# Reading an antibody interface with a DUF953 protein

The target is a DUF953 domain-containing protein from Thermanaerosceptrum fracticalcis, possibly a single domain of it: MIKGLLDMKKWLPVLLIGALLLGGFVWKKTQVKNDGPVETANPLQVMNEILGKKPIFVEFTSDDCPYCVKMKPIIKELQDKYGEQIQFVIANTGNNEEARKLALFYRVRGIPAVFIHDQEGKIIEKYEGFTTKETLEKGINKVIKP

The starting binder is an antibody Fv with heavy and light variable domains: VH: DVQLQESGPSLVKPSQTLSLTCSVTGDSFSSDAWSWIRKFPGNRLEYMGYVDDGGYTSYNPSLKSRISITRDTSKNQYYLDLNSVTTEDTATYYCANFDMDYWGQGTLVTVSA VL: DIVLTQSPATLSVTPGNSVSLSCRASQSVFILLHWYQQKSHESPRLLIKADGTRESGIPSRFSGSGSGTDFTLSINSVETEDFGMYFCQQFILEGSTFGGGTKLEIK

Modelled complex:
Amino acid sequence: MIKGLLDMKKWLPVLLIGALLLGGFVWKKTQVKNDGPVETANPLQVMNEILGKKPIFVEFTSDDCPYCVKMKPIIKELQDKYGEQIQFVIANTGNNEEARKLALFYRVRGIPAVFIHDQEGKIIEKYEGFTTKETLEKGINKVIKP
Amino acid sequence: DVQLQESGPSLVKPSQTLSLTCSVTGDSFSSDAWSWIRKFPGNRLEYMGYVDDGGYTSYNPSLKSRISITRDTSKNQYYLDLNSVTTEDTATYYCANFDMDYWGQGTLVTVSA
Amino acid sequence: DIVLTQSPATLSVTPGNSVSLSCRASQSVFILLHWYQQKSHESPRLLIKADGTRESGIPSRFSGSGSGTDFTLSINSVETEDFGMYFCQQFILEGSTFGGGTKLEIK
């Protein structure tokens, strides 16, 4: 009976769609923990190790700050694109004591805040509050280009 | 502009608690942190610690067992308590904002029997 | 504790000449170092911020440089009002510490 064979062929697309949806769900689950930039556990140690070697991009942020949350995908994209040419230091003041102390020294009055240092450690750009990818990218290019 | 003024006793006996008040007037830095610094005879400065607007404190490790810095934001006042003082605590005491661009005039506290 | 060693302890200079004051940290403080001036019977005065810029109202003859462990305060063409004590300060780890100071005096 040809109807039985056609029913199996009809079910093959359903099974494939189901596998794709399950794979997409698993892929989404595995990516939930990685949708932001890689945060820096020892921000000052990293900055000291990199001084003299590369420029540094420092962001002060927290998980509970709405503008910080809006900036996460922007910072992630920039970190992925420029991470070999400039050291990203993502200082979460909500969960990292060293980041909180560092923010006080930088005179950070509100988050998010970004500071771009050249290779010698001089601050070249300072941004307070939500900052667009285009603006941050211009600042990065000032220190990574000769 | 911000103005800071220290107040409290000028003479404290050994083993007592030294208690000072910093009064802040003028433009508010309520989101700032507030520091205590002292200058010993011989021109040596020592950073004692700070309190921030959330009440988080950080103290000089050499003082950590004896020091308390607190705040009353409704009065714009910050307080230093230093317990169990000795003659080595004789110094001029300053309050300052965290940026250290505003300092009080300083108050000399002598610890003597 | 991070120890800041200032040298020289005393620096004698004729007004009009230029000087450099040294601050050396026992371990790297990145760029996070302030410079202060204190004259007799006055409170300390912030001169140079961690970013190497002058505080508002500080004359352009003052400048700061350095990073890591070695920092310098330069005073070009010293004026008579510049005599007094100079201190460096770091905020980076284990609390803030001050250097022992450099006394700038007339030669």

The site includes the target's helical residues L44, M47, N48, L104 and F105, strand residues I56 and H117, and loop residues L51, R107 and G121. Numbering runs sequentially along each chain, without an antibody numbering scheme. All structures here are computed, so read every effect on binding as a prediction, not a measurement.

## Design 1

Is heavy F98→V / light F30→L predicted to give a better, worse or equivalent binder?

A far worse one. Heavy F98, in CDR-H3, lies against the target's L104 and F105. Light F30, in CDR-L1, nestles among the target's M47, L51, I56 and H117, with a backbone hydrogen bond to N48. With both rings replaced, the model finds no reliable placement, and neither substitution can be blamed alone. The starting design remains the current lead.

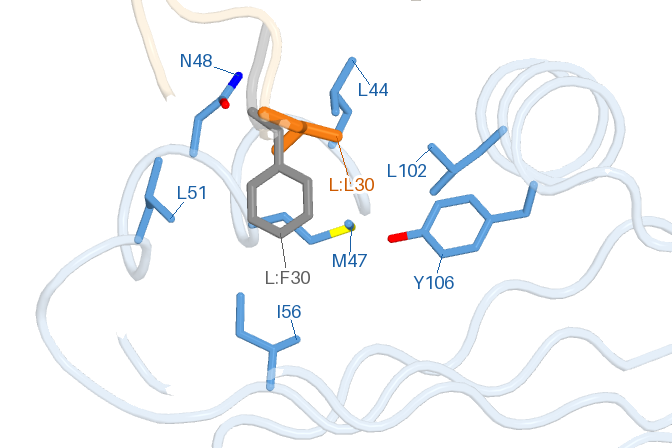
Light F30→L is overlaid on the earlier pose near target M47, L51 and I56, with the old side chain gray, the new one orange and target residues blue. Only one of the repeated predictions is pictured each time, with dashes for its possible hydrogen bonds; only those that persist from model to model count as bonds in the text.

## Design 2

Is the light F30→A variant expected to bind more tightly than the current lead?

No, much less tightly. Alanine leaves only a methyl group where the ring met the target's M47, L51, I56 and H117, and no convincing complex forms. This largely nonpolar patch probably needs a side chain big enough to cover it.

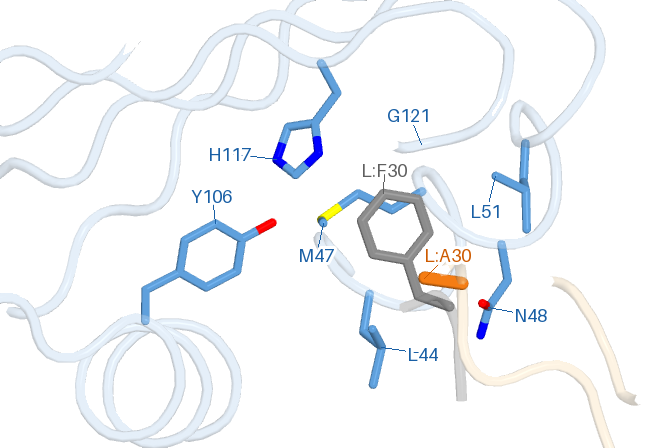
Light F30→A is overlaid on the earlier pose near target M47, L51 and H117.

## Design 3

Would light I31→H / H34→E help or hurt the modeled interaction?

It would hurt badly. Both positions lie in CDR-L1, with I31 touching the target's G121 and H34 its F105. The variant has no dependable pose. Polar or charged groups may be costly to bury against these surfaces, though the two effects cannot be separated.

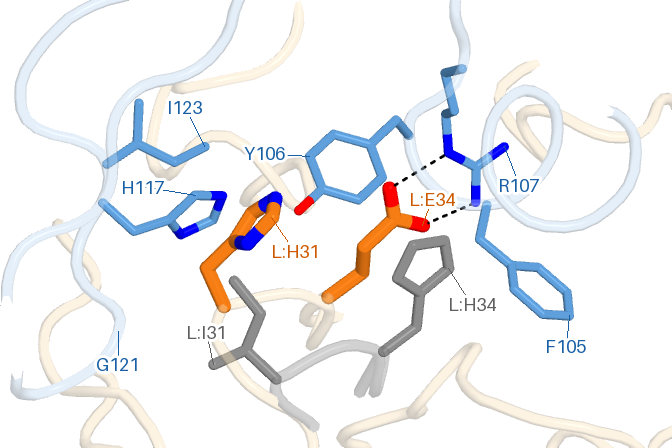
Light I31→H / H34→E is shown with target F105, G121 and I123.

## Design 4

How is light L93→I predicted to compare with the current lead?

It probably matches it. In CDR-L3, leucine only grazes the target's E98, whereas isoleucine rests against K101. The new contact brings no evident gain, so leucine stays.

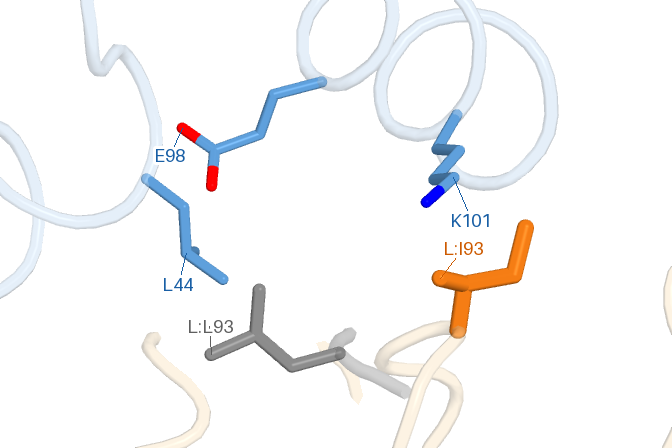
Light L93→I is shown with target E98 and K101.

## Design 5

Is light L32→F likely to harm predicted binding?

No, it is likely beneficial. Leucine at this CDR-L1 position contacts the target's F105, while phenylalanine also reaches L102 and Y106. The broader ring plausibly covers this hydrophobic, aromatic surface better, outweighing a lost backbone hydrogen bond between light S28 and target N48. This design becomes the current lead.

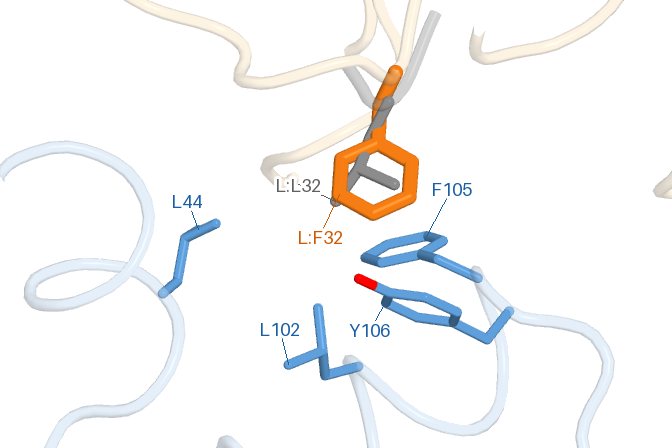
Light L32→F is shown with target L102, F105 and Y106.

## Design 6

Does light F30→G make the modeled binder better, worse or equivalent?

Far worse. Glycine removes the side chain that met the target's M47, L51, I56 and H117, and the binder's position becomes uncertain. As with alanine, an uncovered patch is the likely cause, perhaps compounded by a more flexible loop.

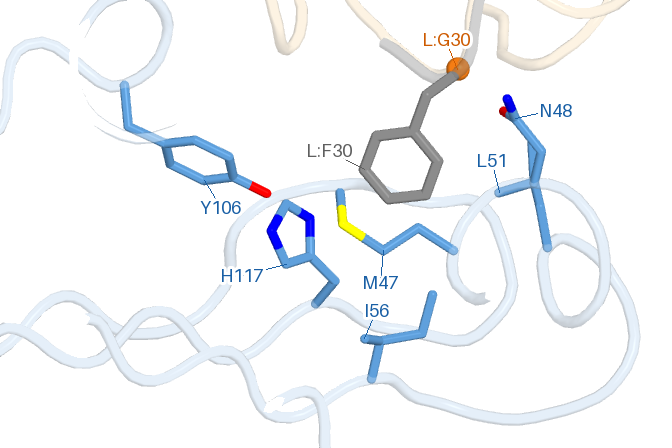
Light F30→G is overlaid on the earlier pose near target M47, L51, I56 and H117.

## Design 7

Should the light I31→T / E94→D variant bind more tightly, according to the model?

No, less tightly. In the current lead, light I31 touches the target's G121 and I123, but the smaller, more polar threonine keeps only G121. In CDR-L3, light E94 brushes target K101, while the shorter aspartate makes no lasting contact. Either loss could matter, and a new contact between light F32 and target M47 does not compensate.

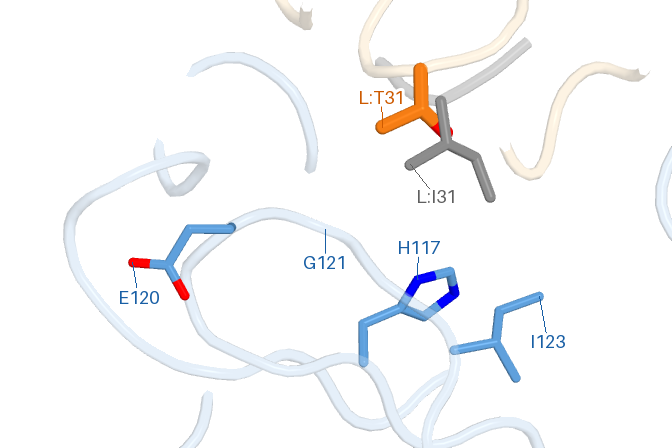
Light I31→T is shown with target G121 and I123.

## Design 8

Is light I31→Y predicted to help or hurt the interaction?

To hurt it greatly. Tyrosine replaces a compact side chain lying against the target's G121 and I123, and no trustworthy pose emerges. Its long ring may not fit so near the target's backbone.

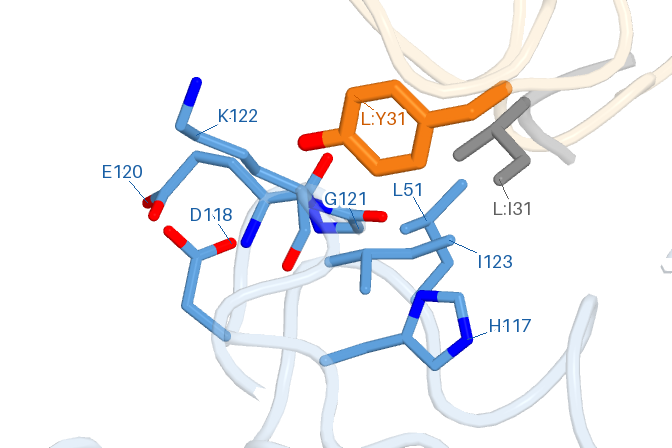
Light I31→Y is overlaid on the earlier pose near target H117, G121 and I123.

## Design 9

How does light I31→N fare against the current lead in the prediction?

It probably underperforms by a wide margin. Asparagine is close to isoleucine in size, yet the model cannot place this variant reliably either. The spot beside target G121 and I123 seems to favor nonpolar character as well as a compact shape.

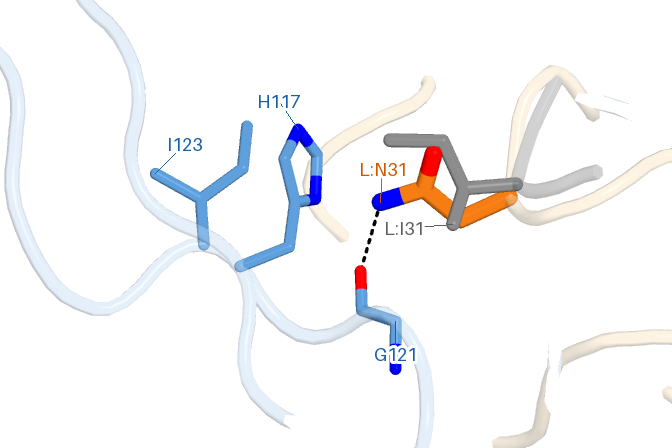
Light I31→N is shown with target H117, G121 and I123.

## Design 10

Is heavy F98→V / light F91→I expected to be harmful to binding?

No, it is likely very beneficial. Heavy V98 keeps the contacts with target L104 and F105 but gives up the ring's contact with R107. Light I91, in CDR-L3, still meets F105. Nearby, heavy D99 adds a backbone hydrogen bond to target R107, and light I92 reaches target L102.

Smaller, branched side chains may let the loops settle more closely around the helix, although neither substitution can claim the gain alone. Valine's presence here also points suspicion in design 1 toward light F30→L, but the backgrounds differ. Both substitutions join light F32 in the current lead.

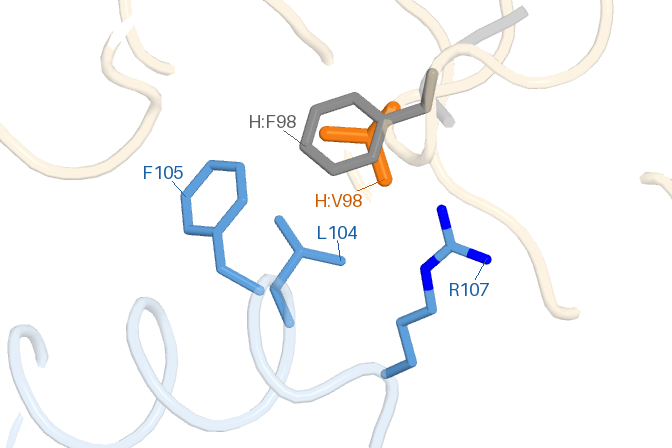
Heavy F98→V is shown with target L104, F105 and R107.

## Design 11

Is the predicted binder better, worse or equivalent with heavy A33→V / light F30→Y?

Worse. In CDR-H1, valine rests on the target's L104, which alanine hardly reaches. Tyrosine keeps the contacts of light F30, touches target G121 and hydrogen bonds to H117. Heavy Y56 also gains a hydrogen bond to target E97, and light F32 reaches L44. These added contacts do not explain the decline, and the current lead stands.

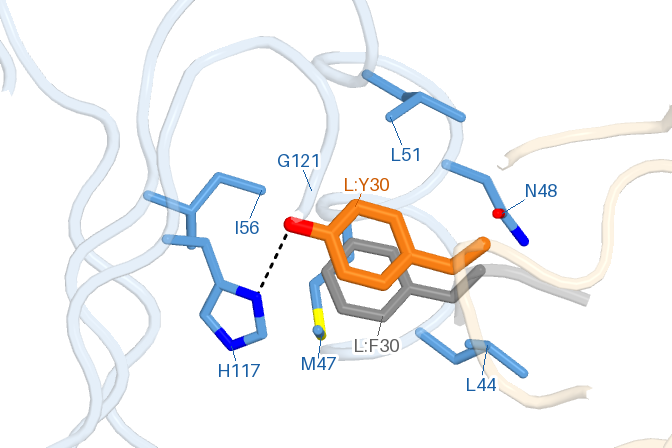
Light F30→Y is shown near target M47, L51, H117 and G121, with the old binder overlaid on the new pose.

## Design 12

Does the model have heavy D99→E / light F30→I binding more tightly than the current lead?

No, far less tightly. Heavy D99, in CDR-H3, holds target R107 through a salt bridge and a backbone hydrogen bond. Glutamate keeps the charge but extends it, while isoleucine lacks the flat ring of light F30. Either mismatch could explain why no reliable pose is found.

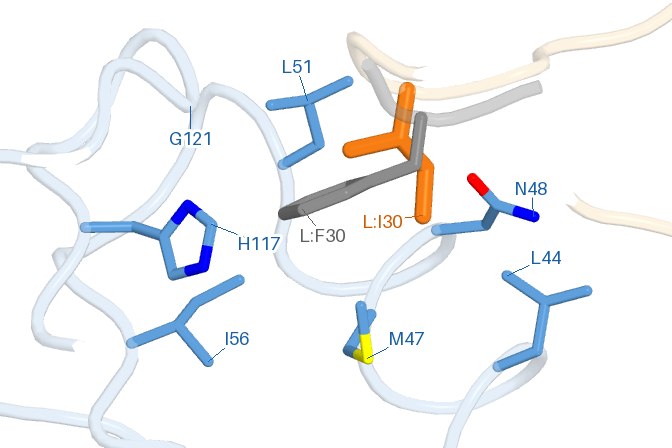
Light F30→I is overlaid on the earlier pose near target M47, L51, I56 and H117.

## Design 13

Would light F30→S / I91→L help or hurt predicted binding?

It would hurt severely. Serine offers little to the hydrophobic patch around target M47 and L51, and leucine shifts the branching beside target F105. The complex is left unresolved. The alanine and glycine results make serine the likelier culprit, but leucine is not tested alone.

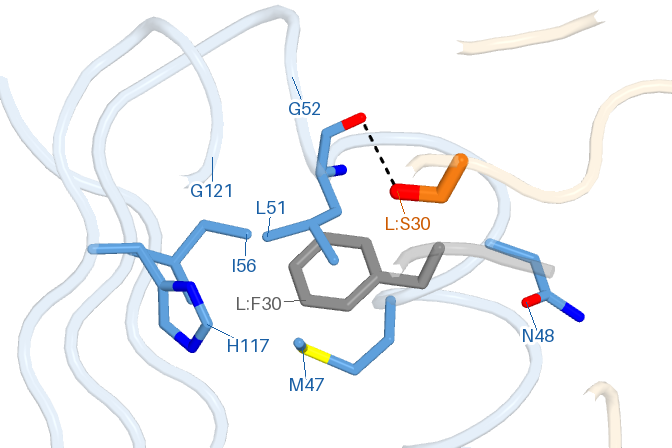
Light F30→S is shown with target M47, L51, I56 and H117.

## Design 14

How is light K49→D expected to measure up to the current lead?

It probably matches it. This framework lysine lies against target R107, positive charge beside positive charge. Aspartate forms a salt bridge instead, light E55 gains another to R107, and light D51 touches target I123. The cost of stripping water from these charges may offset their attraction. Lysine stays.

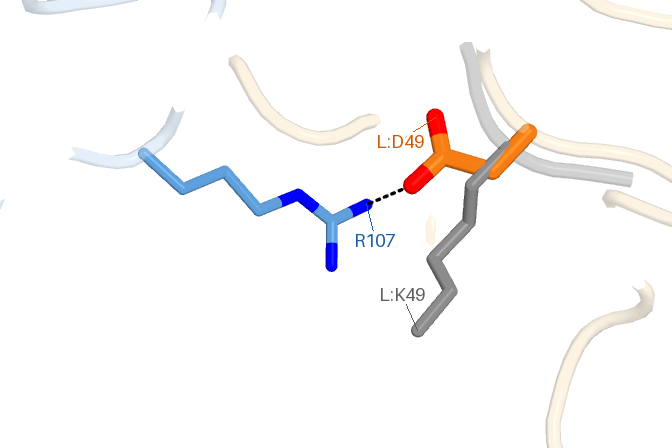
Light K49→D is shown with target R107.

## Design 15

Is light V29→L likely to be harmful to binding in the model?

Yes, likely harmful. Both residues only skim the target's N48, so contacts offer no explanation. Leucine might disturb the shape of CDR-L1, which presents light F30, I31 and F32. Valine is kept.

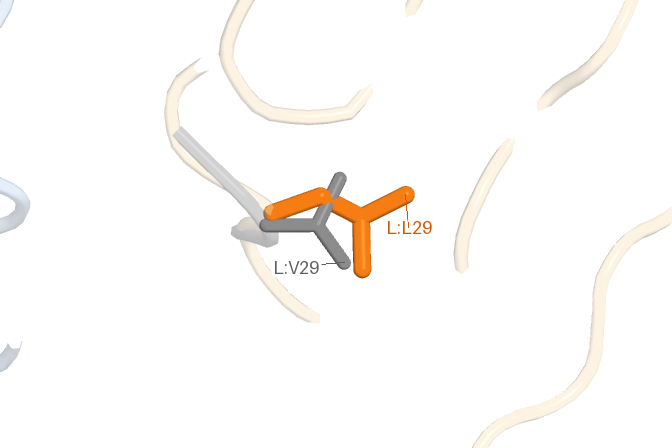
Light V29→L is shown with no target residue near enough to draw.

## What the predictions favor

The best overall is design 10, carrying heavy F98→V and light L32→F / F91→I, with a confidently modeled interface and far better predicted binding than the start: VH: DVQLQESGPSLVKPSQTLSLTCSVTGDSFSSDAWSWIRKFPGNRLEYMGYVDDGGYTSYNPSLKSRISITRDTSKNQYYLDLNSVTTEDTATYYCANVDMDYWGQGTLVTVSA VL: DIVLTQSPATLSVTPGNSVSLSCRASQSVFIFLHWYQQKSHESPRLLIKADGTRESGIPSRFSGSGSGTDFTLSINSVETEDFGMYFCQQIILEGSTFGGGTKLEIK

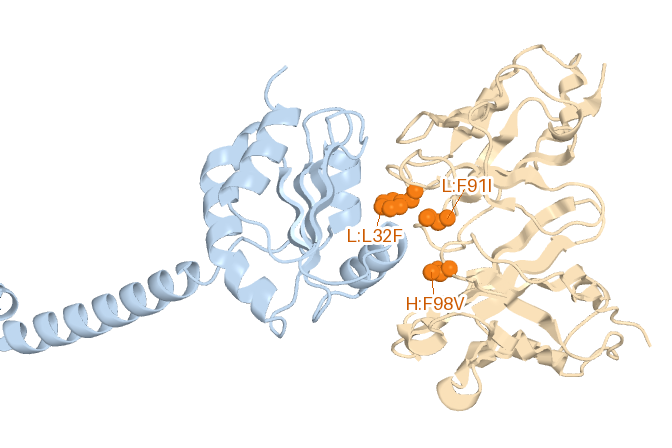
The final complex is shown with the target pale blue, the binder pale orange and the side chains that differ from the start as orange spheres.

The predictions favor a mostly hydrophobic interface built around CDR-L1. Phenylalanine suits light 30, facing target M47, L51, I56 and H117. Compact, nonpolar isoleucine suits light 31, against G121 and I123, and phenylalanine suits light 32, across L102, F105 and Y106. Around target L104 and F105, they favor heavy V98 and light I91 as a pair, supported by heavy Y50 and light I92. Heavy D99 supplies a negative charge for target R107, where further salt bridges bring no evident gain.

They argue against shrinking light 30, putting a polar or bulky residue at light 31, or replacing light V29 with leucine. For this target, added contacts alone do not promise better predicted binding.